# Nanobody mutations against a HEAT repeat domain-containing protein

Target, a HEAT repeat domain-containing protein from a Cloacimonadota bacterium: MKKDIKEEFIHLSLRYIDGIKNGPLSRSNAACKKLRQICKVKCESDDKGHKFFSELIAHDEPAVRLWAATFLYLSDPIAATAEFQALEKLRVSHVSAFAFGSLLDIKNGNYKIIFD

Starting nanobody, numbered sequentially along the chain: QVQLQESGGGLVQAGGSLRLSCAASGRTGSIYEIGWFRQAPGKEREFVAAVESRFGDTYNADSVKGRFTISRDNAKNTVSLQMNSLKPEDTAVYYCAALVPGGRMGEQYDYWGQGTQVTVSS

Predicted starting complex, target first:
């Protein structure tokens, strides 16, 4: 189950970006909802998901890294910010836009993690 | 505090062309990406094309590559979709949508227009 949850996170992250790029949008929304449920559970754990998200931030796929960095911010804001900077520079559709937006929110003191 | 208004929909014969426009107003400086989506009767809403605001990179769904071109006029806060070689299967309501920072990670686009009907007759 724990090994399955990491693989599920990766799969859902890829379904998310595939739905954005190729449709239907409802597929991305469904993947997003499941991702938030996983991330909420991990962020409620003793290490606030630090171990889980730190491992995923090293993944090759930009969408996986974006999802991991978004929630890693709770436990390791420095590492999450560095990853957003790397993702912004990749110029990958949607992913780089979200990363840039997250960086602006961090700079302005408005960054917050949304679990619902 | 972003409003989006589509225009340019209508009836066109197969093989014809149509140009849709999306006018953005309000806090438009916060928009990082504007895209077009469409919904045909009985089908789910699907991605068509998008343009990101910093570098002007464009992205197209495979179903419209080579036929549709998205472009942005930064000075006028408008995004256009040039649709060429139209087919009856392109018949749909076309929606403009905008992505802004501070939104809910995972919900695709934060603001949507009301849609414009495109009908392609055979």
């Amino acid at each position: 189950m724990k090994k399955d949850i990491k693989e599920e996170f990766i799969h859902l992250s890829l379904r998310y970006i595939d739905g954005i790029k190729n449709g239907p949008l409802s597929r991305s929304n469904a993947a997003c909802k499941k991702l938030r449920q996983i991330c909420k559970v991990k962020c409620e754990s003793d290490d606030k998901g630090h171990k889980f998200f730190s491992e995923l931030i090293a993944h090759d796929e930009p969408a996986v890294r974006l999802w991991a960095a978004t929630f890693l911010y709770l436990s390791d804001p420095i590492a999450a910010t560095a990853e957003f900077q790397a993702l912004e520079k990749l110029r990958v559709s949607h992913v780089s836009a979200f990363a840039f937006g997250s960086l602006l929110d961090i700079k302005n003191g408005n960054y917050k993690i949304i679990f619902d | 505090q972003v409003q989006l208004q589509e225009s340019g929909g209508g009836l066109v014969q197969a093989g014809g062309s149509l140009r849709l426009s999306c006018a953005a107003s309000g806090r438009t400086g916060s928009i990082y990406e504007i895209g077009w989506f469409r919904q045909a009767p009985g089908k789910e809403r699907e991605f068509v094309a998008a343009v990101e605001s910093r570098f002007g990179d464009t992205y197209n769904a495979d179903s419209v590559k080579g036929r549709f071109t998205i472009s942005r006029d930064n000075a006028k806060n408008t995004v256009s979709l040039q649709m060429n070689s139209l087919k009856p299967e392109d018949t749909a309501v076309y929606y403009c949508a905008a992505l802004v920072p501070g939104g809910r990670m995972g919900e695709q686009y934060d603001y949507w227009g009301q849609g414009t009907q495109v009908t392609v007759s055979s």

Every structure and binding outcome reported here was predicted computationally, not measured.

## CDR2 and the end of CDR3

Trial 1 put glutamate in place of Arg54, in the binder's CDR2. The starting design, which served as the current lead, had no reliable pose from which to read contacts. Following this charge reversal, the complex was predicted to be less stable. The variant could not be placed reliably either, leaving the cause open, and Arg54 was kept.

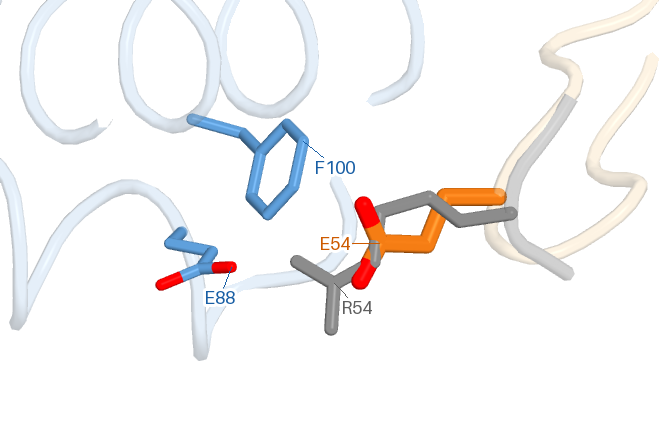
Glutamate in place of Arg54 near Glu88 and Phe100 of the target, with the old side chain in gray, the new one in orange and target residues in blue. Only one of the repeated predictions is pictured each time, with dashes for its possible hydrogen bonds; the discussion ignores those that don't recur across predictions.

Trial 2 tested glutamate in place of Gln108, a CDR3 residue whose contacts were likewise undefined. The mutation roughly spared predicted affinity. Glu108 rested against target Leu25, but this similarly sized side chain brought no clear benefit and was not adopted.

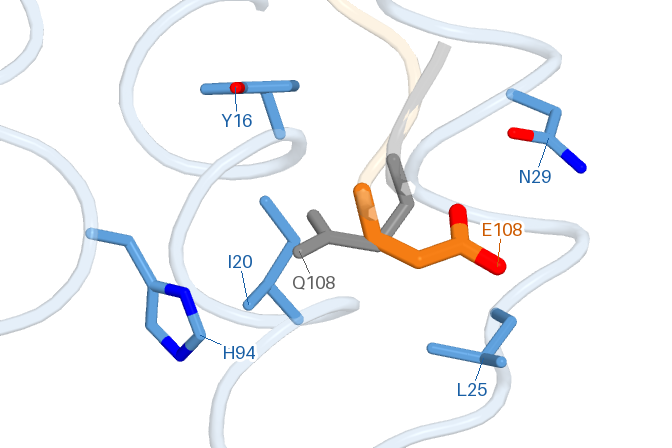
Glutamate in place of Gln108, with target Tyr16, Ile20, Leu25, Asn29 and His94.

Trial 3 returned to the still unplaced Arg54, putting phenylalanine in its place. This hurt predicted binding, again without a dependable pose. Since both an acid and an aromatic ring had fared worse, the positive charge may have mattered, and the arginine stayed.

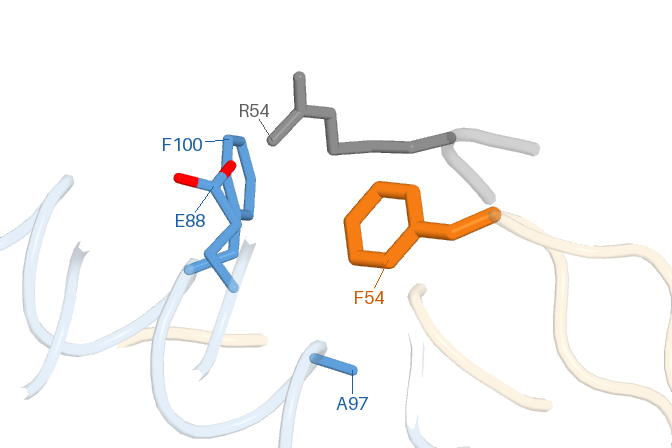
Phenylalanine in place of Arg54, with target Glu88, Ala97 and Phe100.

Trial 4 introduced alanine in place of Tyr59, another CDR2 residue with no assignable partners. The outcome was a modelled complex of essentially unchanged stability. With the pose still uncertain, this said little about the ring's role, and Tyr59 was retained.

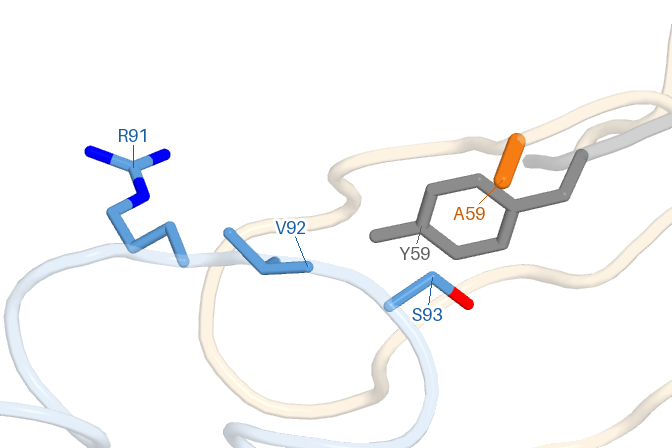
Alanine in place of Tyr59, with target Arg91, Val92 and Ser93.

## The middle of CDR3 and the edge of CDR2

Trial 5 put asparagine in place of Met105, in the middle of CDR3, where no contacts had been established. Against the current lead, predicted binding was stronger. The binder now took a definable pose, with Asn105 grazing target Arg36, Ser102, Lys112, Ile113 and Ile114. A short polar amide may have suited this partly polar site better than a long hydrophobic chain, although such light contacts could not establish the reason. The variant became the current lead.

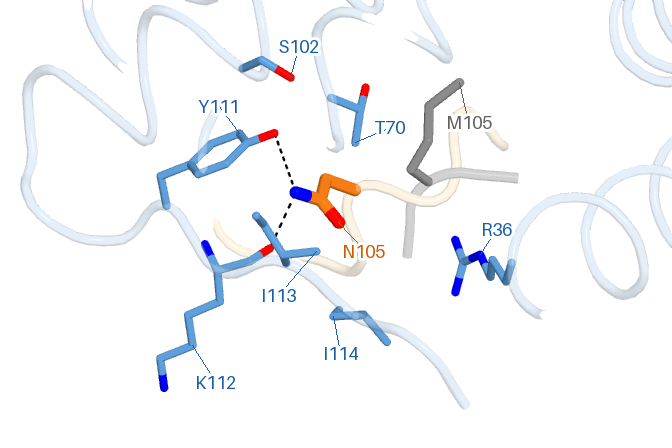
Asparagine in place of Met105, with target Arg36, Ser102, Lys112, Ile113 and Ile114.

Trial 6 tested phenylalanine in place of binder Tyr59, which now lay against target Ser93. Carrying this mutation, the nanobody was predicted to bind about as well as the current lead. Phe59 made the same contact, suggesting that the tyrosine hydroxyl contributed little. The mutation was not carried forward.

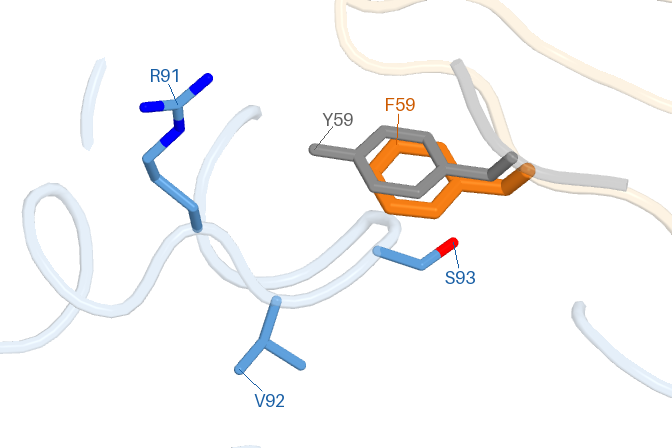
Phenylalanine in place of Tyr59, with target Arg91, Val92 and Ser93.

Trial 7 introduced aspartate in place of binder Asn105, which lightly touched target Arg36, Ser102 and Lys112 through Ile114. Following this mutation, the modelled complex was less stable and no longer had a reliable pose. The two side chains are nearly identical in shape, so the added charge or the missing hydrogen-bond donor was the likely cause. Asn105 remained.

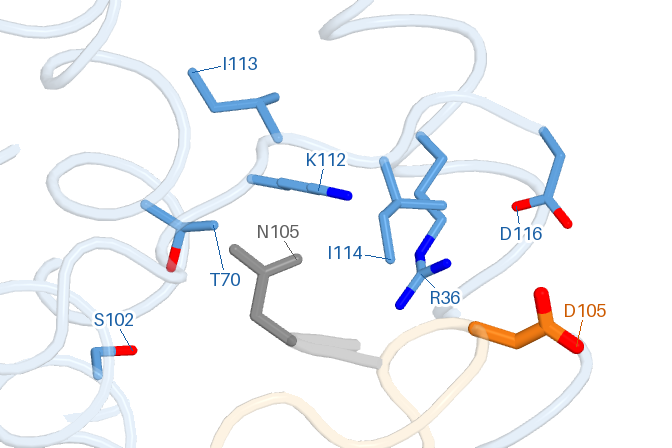
Aspartate in place of Asn105, with the variant laid onto the earlier design's pose near target Arg36, Ser102, Lys112 and Asp116.

## The surface around target His94 and Asn29

Trial 8 put threonine in place of Glu33, a CDR1 residue that brushed target His94 and Ala97. The mutation left predicted affinity about the same. Thr33 kept only the faint contact with Ala97, implying that neither the length nor the charge of glutamate was essential. The current lead was unchanged.

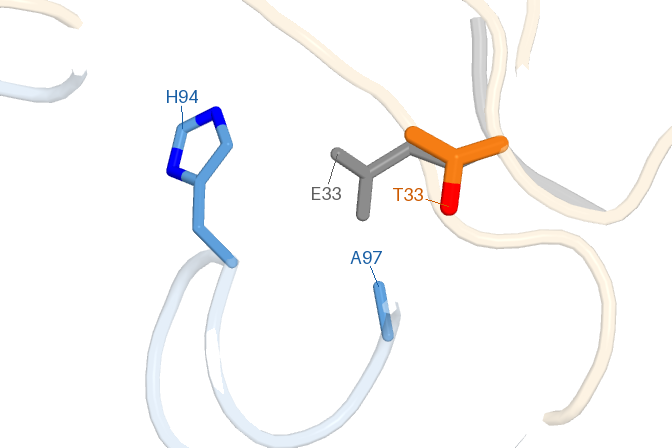
Threonine in place of Glu33, with target His94 and Ala97.

Trial 9 examined arginine in place of binder Gln108, which hydrogen-bonded to target Asn29 and packed against Cys32. This change hurt predicted binding. Arg108 leaned on Asn29 without the hydrogen bond and brought its positive charge close to target Arg36, while binder Arg104 lost a salt bridge to target Asp116. Repulsion and the lost polar contacts plausibly both contributed, and Gln108 was kept.

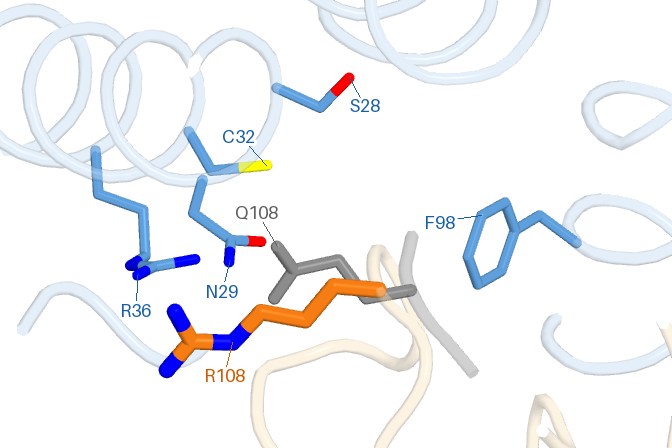
Arginine in place of Gln108, with target Asn29, Cys32, Arg36 and Phe98.

Trial 10 introduced arginine in place of Leu99, which sat at the start of CDR3 against target Phe98. The outcome was a predicted stabilization of the complex. Arg99 hydrogen-bonded to target His94 and packed against Ala97. Farther along the loop, binder Asn105 gained a backbone hydrogen bond to target Ser102 and contact with Tyr111, while binder Glu107 lost its packing against target Tyr16. The benefit may therefore have come from a reseating of CDR3 as much as from the arginine's own contacts. This design became the current lead.

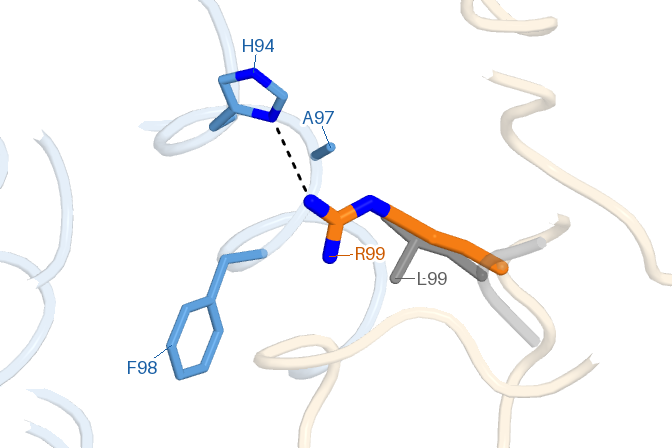
Arginine in place of Leu99, with target His94, Ala97 and Phe98.

Trial 11 tested valine in place of binder Glu33, still in marginal contact with target His94 and Ala97. Relative to the current lead, predicted binding was far weaker, and the pose became unreliable. The faint original contacts did not explain so large a loss. Threonine, similar in shape to valine, had been tolerated, so the position may need a polar group, though that trial predated Arg99. Glu33 stayed.

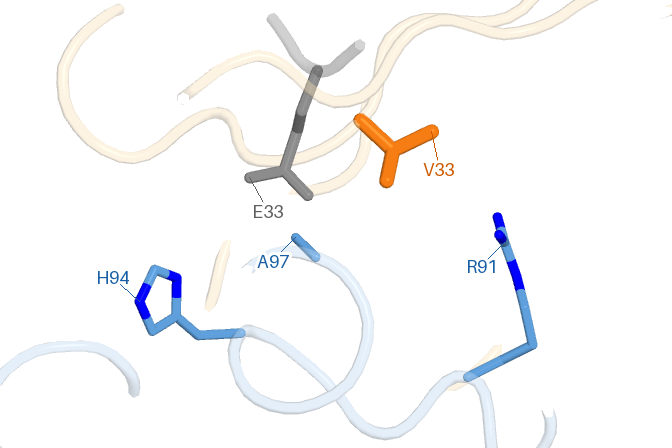
Valine in place of Glu33, with target Arg91, His94 and Ala97.

## Contacts along CDR3 and beside target Arg91

Trial 12 put phenylalanine in place of Gly106, a CDR3 residue that only skimmed target Phe98. With this mutation, the nanobody was expected to be a weaker binder than the current lead. Phe106 packed against target Tyr16, Leu66, Trp67, Thr70 and Phe98 and made a backbone hydrogen bond to Tyr16. However, binder Arg99 exchanged its bond to target His94 for packing on Phe98, and binder Asn105 lost its hold on target Ser102 and Tyr111. The ring apparently reached a hydrophobic patch at the cost of displacing the loop, and glycine was retained.

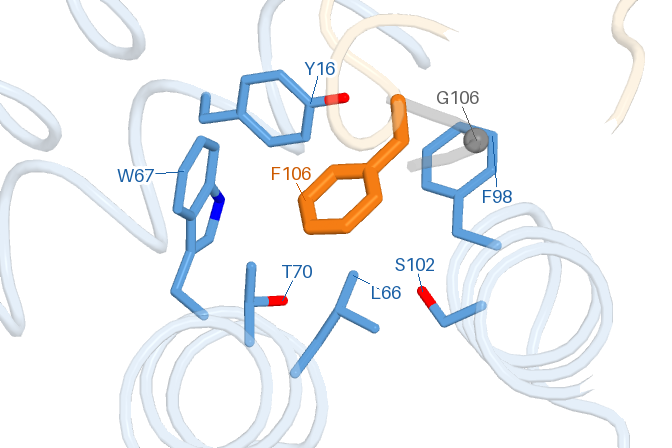
Phenylalanine in place of Gly106, with target Tyr16, Leu66, Trp67, Thr70 and Phe98.

Trial 13 retested aspartate in place of binder Asn105, which now packed against target Tyr111, made a backbone hydrogen bond to Ser102 and bonded to the backbone of Lys112. Following the mutation, the complex was again predicted to be less stable. Asp105 merely grazed target Arg36 and Asp116. Binder Arg99 lost its bond to target His94, and binder Arg104 moved away from target Ile114 and Arg36, although binder Gln108 gained contact with target Ile20. Aspartate cannot donate a side-chain hydrogen bond to a backbone carbonyl, which probably helped loosen the loop. Asn105 was kept.

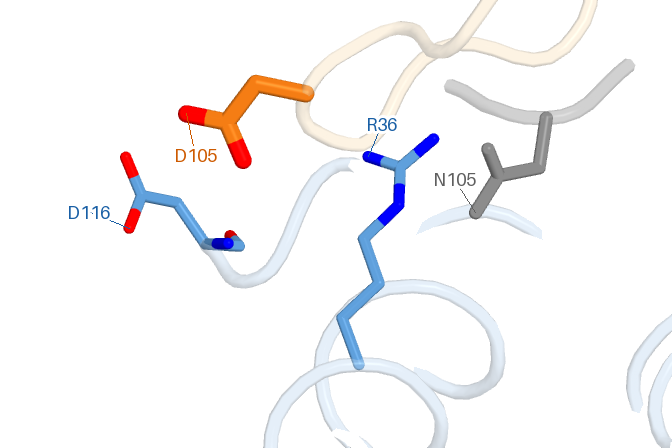
Aspartate in place of Asn105, with the old binder laid onto the new pose near target Arg36 and Asp116.

Trial 14 introduced alanine in place of Phe55, whose ring in CDR2 lay against target Arg91. The mutation severely compromised predicted affinity. Ala55 made no persistent contact with the target. An aromatic face can pair favorably with arginine's flat, charged end, and a methyl group presumably could not substitute. Phe55 remained.

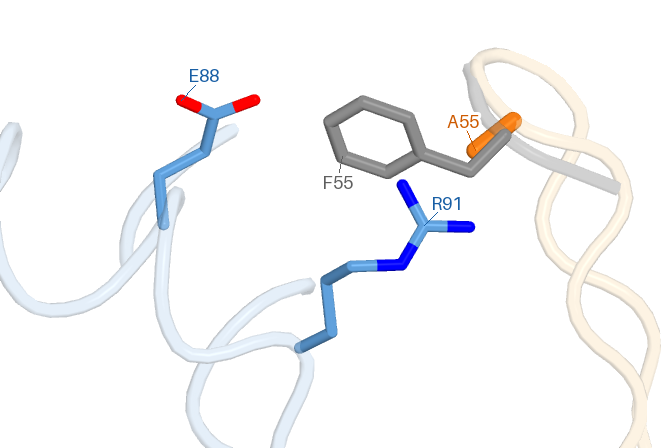
Alanine in place of Phe55, with target Glu88 and Arg91.

Trial 15 examined isoleucine in place of Pro101, a CDR3 residue packed against target Leu104. This helped predicted binding. Ile101 kept that contact and also reached target Asn108, even as binder Tyr32 lost its packing on target Ala97 and binder Arg99 its bond to target His94. The larger hydrophobic side chain may have covered this helix better, and removing proline may have relaxed the loop. The variant became the current lead.

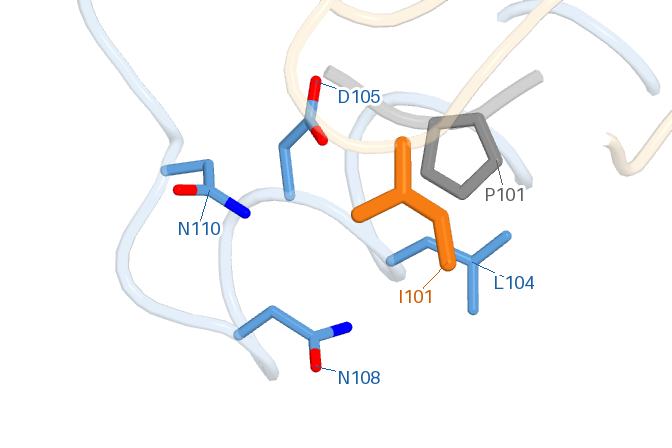
Isoleucine in place of Pro101, with target Leu104, Asp105, Asn108 and Asn110.

## Around target Arg36, Arg91 and Ser93

Trial 16 put phenylalanine in place of binder Gln108, by then only lightly touching target Asn29. The outcome was a destabilized complex in the prediction. Phe108 packed against target Asn29 and Cys32, but binder Arg104 lost its hydrogen bond to the backbone of target Asp116. As with arginine here, a bulkier side chain seemed to disturb a contact elsewhere in the loop, so Gln108 stayed.

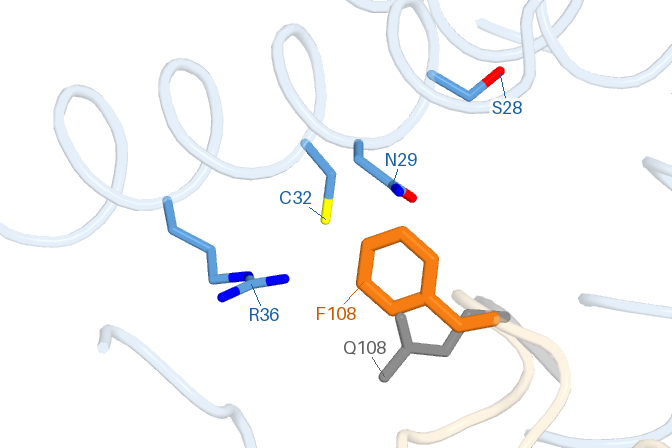
Phenylalanine in place of Gln108, with target Ser28, Asn29, Cys32 and Arg36.

Trial 17 tested phenylalanine in place of Arg104. This CDR3 residue packed against target Ile114 and bonded to the backbone of Asp116, but also lay near the like charge of Arg36. Compared with the current lead, predicted binding was weaker. Phe104 preserved only the Ile114 contact, suggesting that the hydrogen bond was worth more than relief from repulsion. Arg104 was retained.

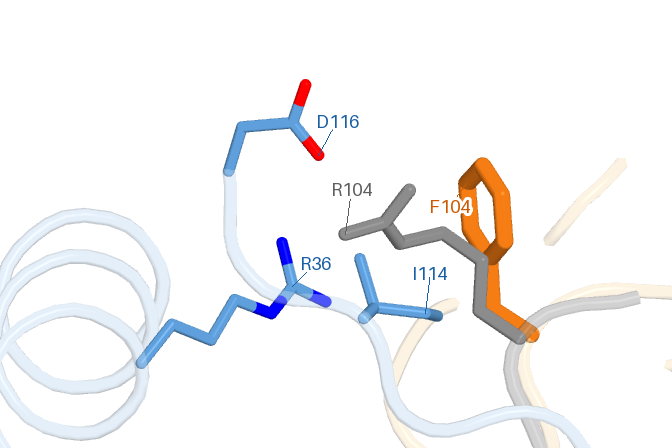
Phenylalanine in place of Arg104, with target Arg36, Ile114 and Asp116.

Trial 18 introduced asparagine in place of binder Phe55, which still rested on target Arg91. Carrying this mutation, the nanobody was predicted to be a weaker binder. Asn55 made only glancing contact with Arg91, and new packing of framework Arg45 against target Leu25 did not compensate. Together with the alanine result, this pointed to the value of a broad ring, and Phe55 was kept.

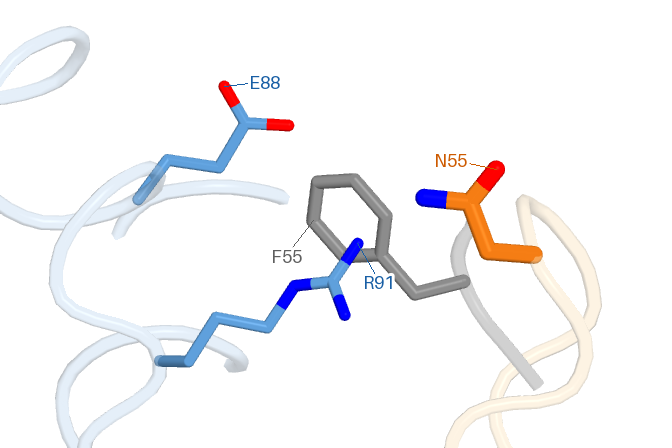
Asparagine in place of Phe55, with target Glu88 and Arg91.

Trial 19 put histidine in place of binder Tyr59, which packed against target Ser93. Following the mutation, the modelled complex was less stable. His59 kept the packing and even added a hydrogen bond to Ser93, so the contacts did not explain the decline. The mutation was not adopted.

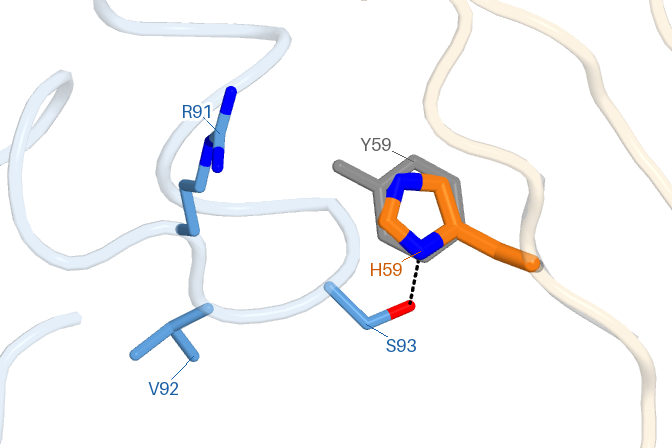
Histidine in place of Tyr59, with target Arg91, Val92 and Ser93.

## The whole interface

The best design overall carried asparagine in place of Met105, arginine in place of Leu99 and isoleucine in place of Pro101, all in CDR3. It was predicted to bind far better than the starting nanobody, with moderate confidence in the modelled interface.

Final sequence: QVQLQESGGGLVQAGGSLRLSCAASGRTGSIYEIGWFRQAPGKEREFVAAVESRFGDTYNADSVKGRFTISRDNAKNTVSLQMNSLKPEDTAVYYCAARVIGGRNGEQYDYWGQGTQVTVSS

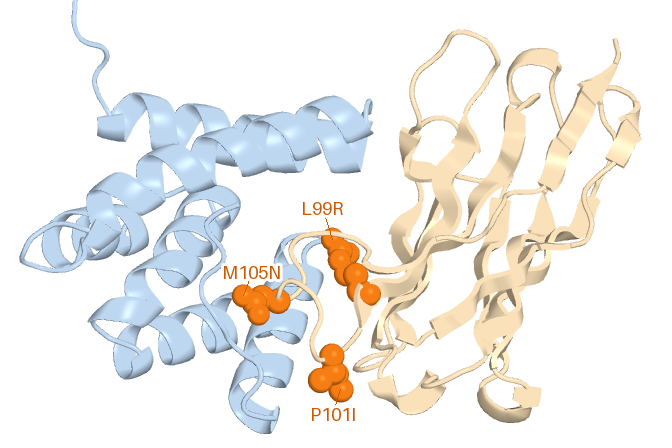
The final complex, with the target in pale blue, the binder in pale orange and side chains that differ from the start as orange spheres.

The predictions favored a CDR3 held by well-placed hydrogen bonds and modest hydrophobic packing. Position 105 preferred a neutral amide, reaching target Tyr111 and the Lys112 backbone while its main chain bonded to target Ser102 and Asp105. Position 101 favored isoleucine against target Leu104 and Asn108, and position 104 favored arginine, spanning target Ile114 and the Asp116 backbone. Arginine was also preferred to leucine at 99, although its bond to target His94 did not persist. Binder Glu107, which was never varied, formed a salt bridge with target Arg36 and packed against Trp67 and Phe98.

In CDR2, the predictions favored an aromatic ring at 55 against target Arg91, which also paired with binder Asp57. Arginine at 54 formed a salt bridge with target Glu88, a plausible reason why both replacements fared worse. Tyrosine or phenylalanine at 59 suited target Ser93. Untested contacts completed the modelled interface: binder Tyr32 lay against target Phe100, Gly101 and Leu104, framework Phe47 against target His94, and framework Phe37, Glu44, Arg45 and Trp112 around target Pro24 through Ser26.

The predictions disfavored valine at binder position 33, small side chains at 55, histidine at 59, aspartate at 105, and added bulk at 106 or 108. Extra packing there did not pay when it came with lost hydrogen bonds elsewhere in CDR3.